Side-chain swaps in a minibinder against a DUF4276 protein

The target was a DUF4276 domain-containing protein from Campylobacterota.

Target sequence: MKIGLIVEGDSDKLFFEKYFKLNFKKNIIVVSPGKKGTCRILNKQNIHKDVQGLLKRGCEKVYILVDLDTQCDNNRQFDCILELKEWYKEKIQIQKLENTLVAIVAKEIESWMLSAWENSDNKSKEDFKKKFNEKKKLTEEDLVKKFLSSKKDIQKENNKSLKYFLEKLGI

Starting binder sequence: MLLDEIVKELRSLGLMVNGRQTPDSFSYVDGDKHLFMKQISDDTVRVQLPRDERDNPGKEVTVSTVEEAKKALRDNGFIN

All structures and binding effects described here were computed, and none was measured.

The first variant put alanine in place of the binder's Pro50, tyrosine in place of Glu53 and glutamate in place of Asp55. Pro50, on the fourth strand, had no lasting contact, while in the adjoining loop Glu53 grazed target Lys160 and Asp55 grazed target Lys85 and Tyr164. The result was a predicted gain, and this variant became the reference for further swaps. Ala50 rested on target Leu82, Tyr53 lay against target Ile81, Ala106 and Lys160, and Glu55 found no steady partner. Burying more nonpolar surface probably helped, though no single swap could be credited.

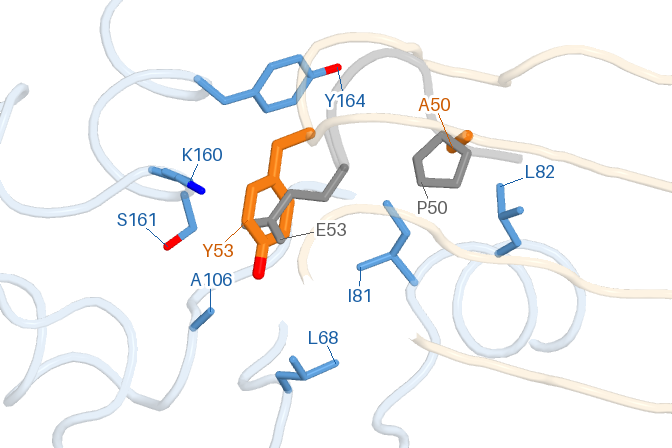
Tyrosine for Glu53 and alanine for Pro50 near target Ile81, Leu82, Ala106 and Lys160, with old side chains gray, new ones orange and target residues blue. The close-ups each come from a single predicted structure, whose polar contacts are dashed; the discussion ignores those that don't recur across predictions.

Phenylalanine was then tried in place of the binder's Tyr53, which touched target Ile81, Ala106 and Lys160. Predicted binding held level, so tyrosine stayed. Phe53 kept those partners and added target Ile104 and Ser161, suggesting that the hydroxyl was dispensable.

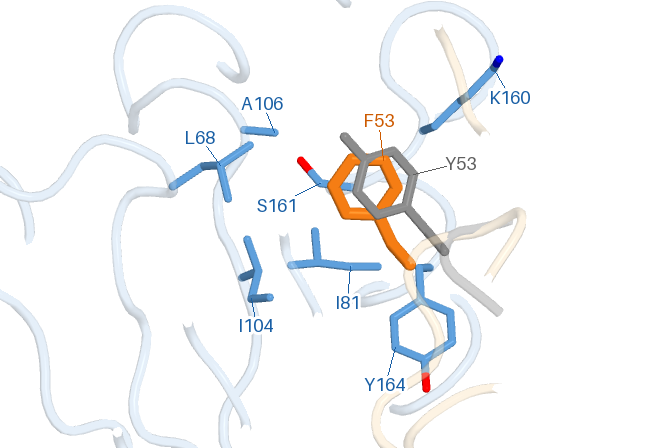
Phenylalanine for Tyr53 among target Ile81, Ile104, Ala106, Lys160 and Ser161.

On the binder's fourth strand, glutamine went in place of Arg46, which formed a salt bridge with target Glu86 but lay near the like-charged Lys89. No clear gain or loss was predicted, and the reference stood. Gln46 only brushed Glu86, but binder Lys38 and Gln48 engaged it instead, perhaps compensating.

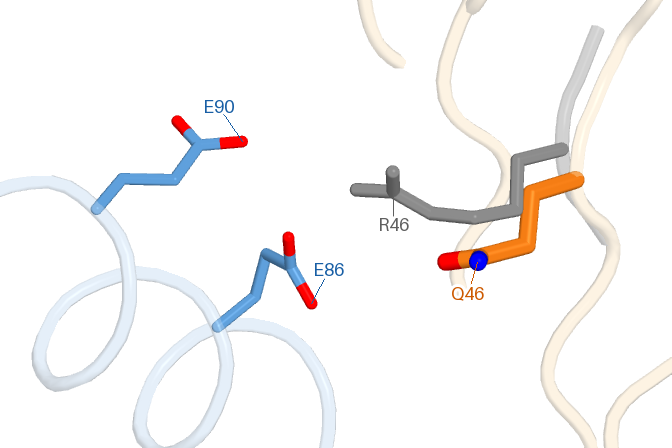
Glutamine for Arg46 near target Glu86 and Glu90.

Another variant had lysine in place of Arg20, a first-strand binder residue that paired with target Asp79 and hydrogen-bonded to the backbone of Gln77. It made little predicted difference and was set aside. Lys20 lost the hydrogen bond but kept the salt bridge, which may have been sufficient.

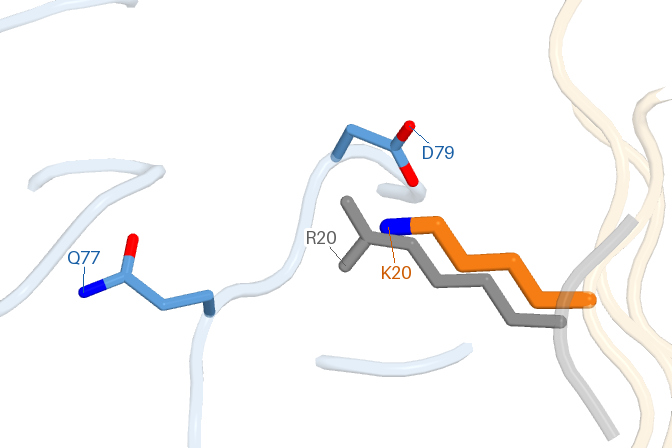
Lysine for Arg20 near target Gln77 and Asp79.

Next came lysine in place of the binder's Gln48, on the fourth strand, in faint contact with target Leu82 and Glu86. The swap was predicted to boost binding, and the variant became the reference. Lys48 lay against Leu82 and formed a salt bridge with Glu86, despite the target's Lys89 nearby. Lysine probably suited this spot because its hydrocarbon stem could cover the leucine while its charged tip met the acid. Binder Ala50 also reached target Ile81, and binder Asp52 paired with target Lys160, although binder Asn56 lost its hydrogen bonds.

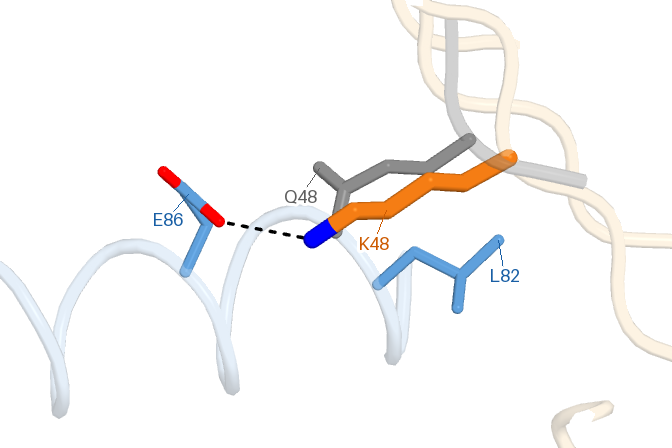
Lysine for Gln48 beside target Leu82 and Glu86.

One variant combined glutamate in place of the binder's Leu35, leucine in place of Ala50 and tyrosine in place of Glu55. Leu35, on the third strand, skimmed target Cys80 and Leu82, Ala50 sat on Ile81 and Leu82, and Glu55 now paired with Lys85. A predicted loss followed, leaving the reference intact. Glu35 and Leu50 kept their predecessors' contacts, but Tyr55 had no stable partner, and binder Arg54 let go of target Tyr164 and Glu167. The missing salt bridges may have been responsible, though the swaps could not be separated.

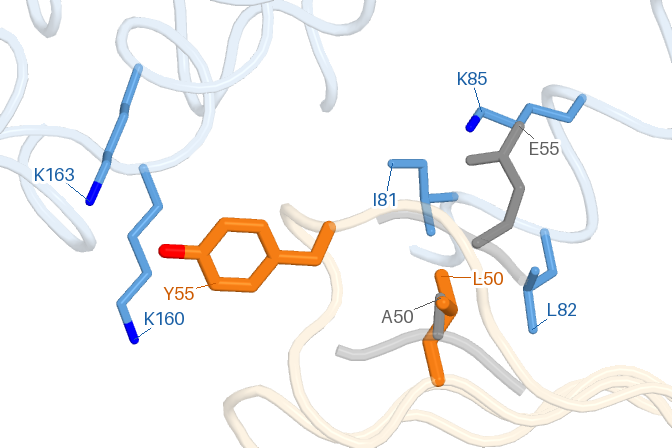
Leucine for Ala50 and tyrosine for Glu55, with target Ile81, Leu82, Lys85, Lys160 and Lys163.

The binder next received lysine in place of Arg20 and leucine in place of both Phe36 and Tyr53. In this reference Arg20 paired with target Glu83, the third-strand Phe36 covered Leu82, Glu83 and Glu86, and Tyr53 nestled among Leu68, Ile81, Ala106, Lys160 and Ser161. The combination was predicted to diminish binding and was dropped. Lys20 kept the salt bridge, but Leu36 no longer reached Glu83, and Leu53 touched only target Tyr164. Since lysine at 20 had been tolerated earlier, losing one or both aromatic rings was the likelier cause.

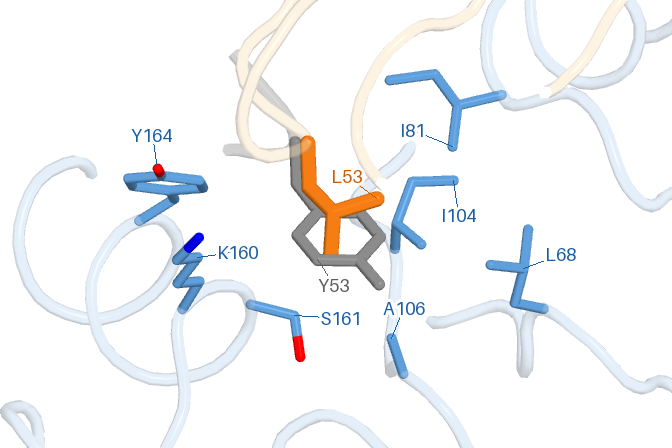
Leucine for Tyr53, with target Leu68, Ile81, Ala106, Lys160 and Tyr164.

On the binder's second strand, valine was put in place of Ser27, which touched target Cys80 and hydrogen-bonded to Glu83. This brought a predicted loss, so serine remained. Val27 lay against both residues but had no hydroxyl to offer the carboxylate, a plausible reason for the decline. Binder Ala50, Asp52 and Arg54 also lost contacts.

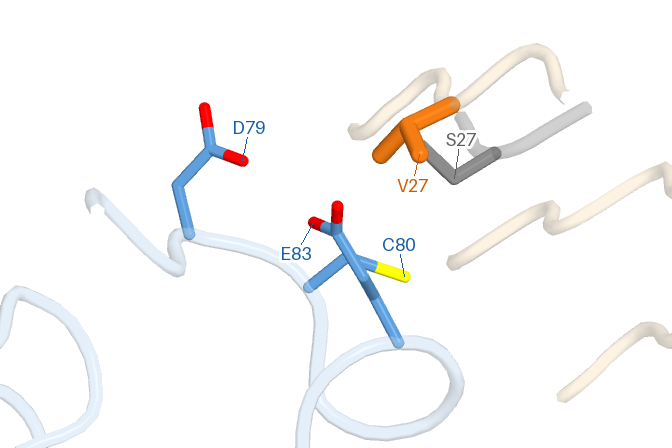
Valine for Ser27 beside target Asp79, Cys80 and Glu83.

A further variant carried methionine in place of the binder's Leu35, phenylalanine in place of Tyr53 and leucine in place of Asn56. Leu35 grazed target Cys80 and Leu82, Tyr53 occupied the patch around Ile81 and Ala106, and the loop residue Asn56 had no lasting partner. Predicted binding was essentially unchanged, and none of the swaps was kept. Met35 and Leu56 added no contacts, while Phe53 retained the whole patch and added target Ile104, again suggesting that either ring would serve.

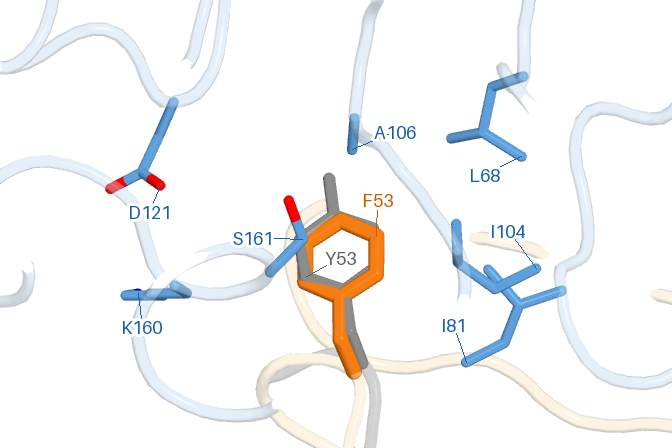
Phenylalanine for Tyr53 among target Leu68, Ile81, Ile104, Ala106 and Lys160.

Methionine in place of the binder's Leu35, at the fringe of target Cys80 and Leu82, was also tried alone. It was predicted to diminish binding and was discarded. Met35 made the same light contacts, but binder Ala50 left target Ile81 and binder Asp52 left target Lys160. An indirect shift was possible, though the contacts did not explain why methionine had been tolerated in combination.

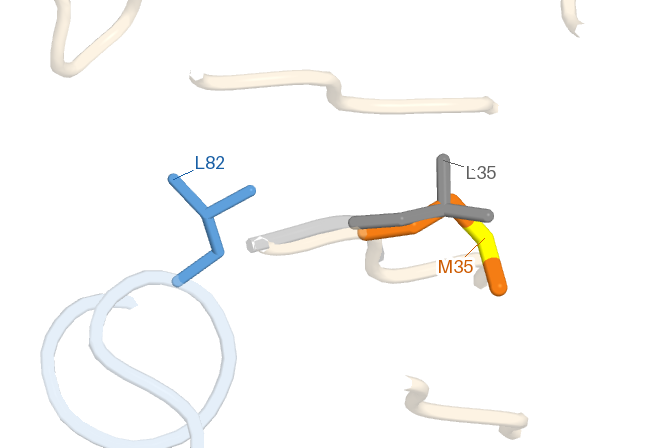
Methionine for Leu35 near target Leu82.

In the binder's first helix, valine went in place of Leu2, which had no regular contact with the target. The predicted effect was neutral, and leucine stayed. Val2 was likewise off the interface, presumably too remote to matter.

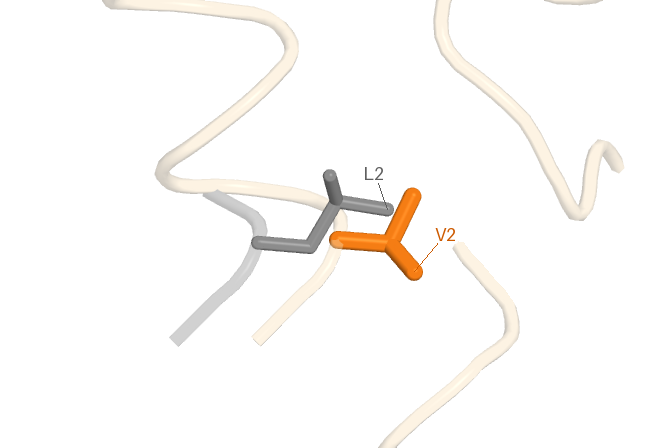
Valine for Leu2, with no target residue close enough to draw.

Phenylalanine in place of Met16 altered a binder loop residue with no steady target partner. Neither a gain nor a loss was predicted, so the reference held. Phe16 found no partner either, and the ring apparently had nothing to bury against on the target.

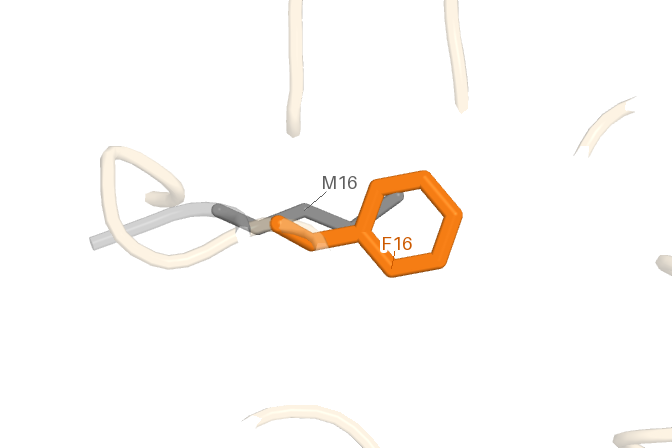
Phenylalanine for Met16, with no target residue in drawing range.

Methionine in place of the binder's Arg20 was then combined with histidine in place of both Phe36 and Tyr53. Arg20 paired with target Glu83, Phe36 spanned Leu82, Glu83 and Glu86, and Tyr53 filled the patch around Ile81 and Ala106. The outcome was a large predicted loss, and the variant was rejected. Met20 lost touch with the target, His36 kept the old contacts, and His53 retained only Ile81. Binder Lys48, Ala50 and Asp52 also shed contacts. Removing a charge while introducing smaller, more polar rings probably weakened several anchors, in unknown proportions.

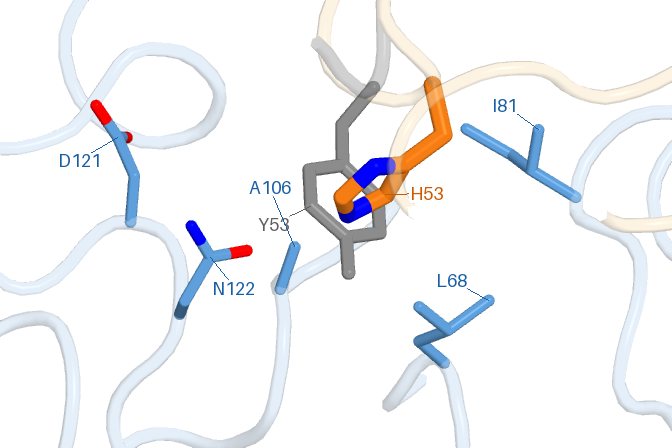
Histidine for Tyr53, with the old binder laid onto the new pose, near target Leu68, Ile81, Ala106, Asp121 and Asn122.

Another combination put valine in place of the binder's Ser27, phenylalanine in place of Tyr53 and aspartate in place of Glu55. Ser27 hydrogen-bonded to target Glu83, Tyr53 sat in the Ile81 patch, and Glu55 paired with Lys85. Together they gave a predicted loss and were not adopted. Val27 lacked the hydrogen bond, Phe53 added target Ile104 and Tyr164, and Asp55 paired with target Lys168, holding Lys85 through a backbone hydrogen bond. Binder Asp52 lost target Lys160. Valine was the leading suspect, having caused a predicted loss alone, though aspartate could have contributed.

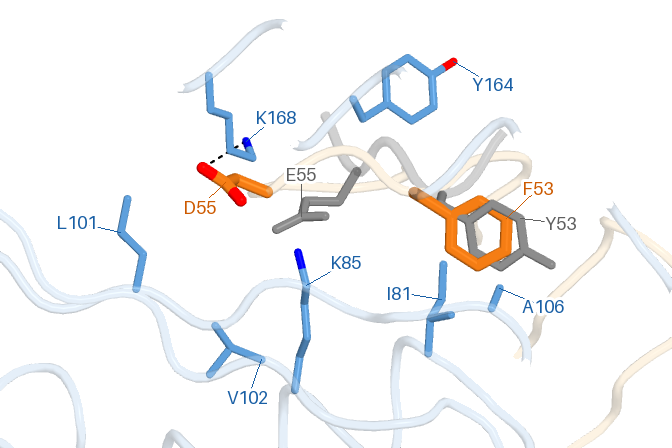
Phenylalanine for Tyr53 and aspartate for Glu55, with target Ile81, Lys85, Ala106, Tyr164 and Lys168.

Glutamate was tried in place of Ser64, a binder loop residue off the interface. Predicted binding stayed about the same, as did the reference. Glu64 engaged nothing on the target, so its charge probably had little to act on.

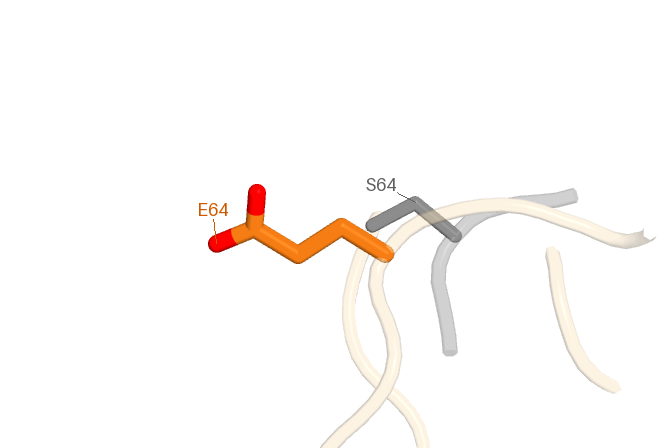
Glutamate for Ser64, with no target residue near enough to show.

On the binder's fourth strand, methionine went in place of Leu49, which only skimmed target Leu82. The swap had no appreciable predicted effect and was not kept. Met49 remained just as marginal. Binder Ala50 lost target Ile81 while binder Arg20 gained a hydrogen bond to the backbone of target Gln77, changes that may have balanced.

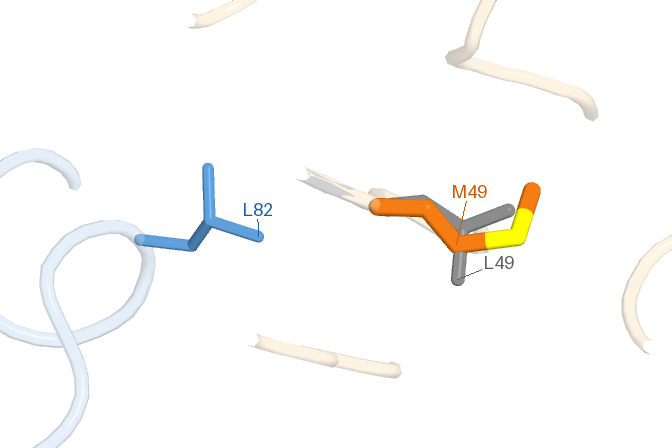
Methionine for Leu49 near target Leu82.

Glutamate in place of Lys38 reversed the charge of a third-strand binder residue that paired with target Glu90. Predicted binding scarcely moved, and lysine was retained. Glu38 touched target Glu86 and sat near both its negative charge and that of Glu90. The contacts did not explain this tolerance, but the original salt bridge seemed to contribute little.

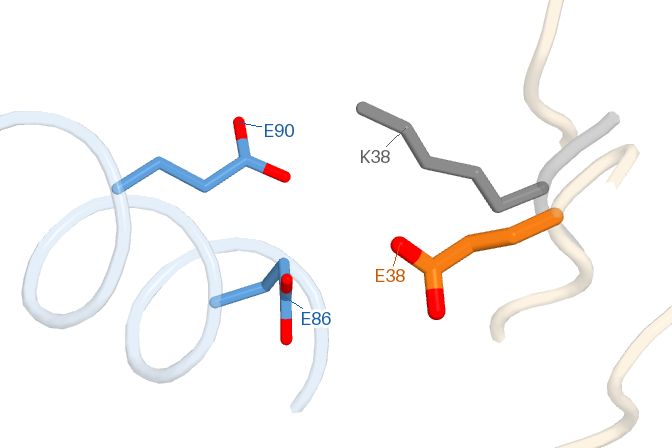
Glutamate for Lys38 near target Glu86 and Glu90.

The best design overall carried Lys48, Ala50, Tyr53 and Glu55. It showed a large predicted gain over the starting binder, and its interface was modelled with confidence.

Final binder sequence: MLLDEIVKELRSLGLMVNGRQTPDSFSYVDGDKHLFMKQISDDTVRVKLARDYRENPGKEVTVSTVEEAKKALRDNGFIN

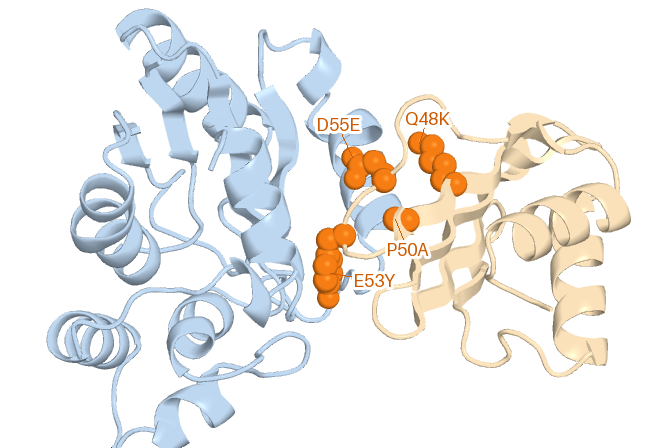
The final complex, with the target pale blue, the binder pale orange and side chains that differ from the start as orange spheres.

The predictions favored a binder that covered the target's Cys80, Ile81 and Leu82 and met the surrounding charges. Binder Val29, His34, Phe36 and Ala50 provided that cover, with His34 also hydrogen-bonding to the Ile81 backbone. The clearest single-swap preferences were lysine at binder position 48, spanning target Leu82 and Glu86, and serine rather than valine at 27, facing target Glu83. Position 53 suited tyrosine or phenylalanine, reaching toward target Leu68, Ile81 and Ala106. Around this core, the favored design placed a positive residue at 20 near target Asp79 or Glu83, acids at 32 and 52 against target Lys160, Glu55 against target Lys85, and Arg54 against target Tyr164 and Glu167.

The predictions argued against removing the hydroxyl at binder position 27 and against methionine alone at 35. Less certainly, because the swaps came in groups, they disfavored leucine or histidine at 36 and 53, an uncharged residue at 20, and the combination of Glu35, Leu50 and Tyr55. The salt bridges from binder positions 38 and 46 appeared individually expendable, and the swaps tried at 2, 16, 49 and 64 offered no predicted gain.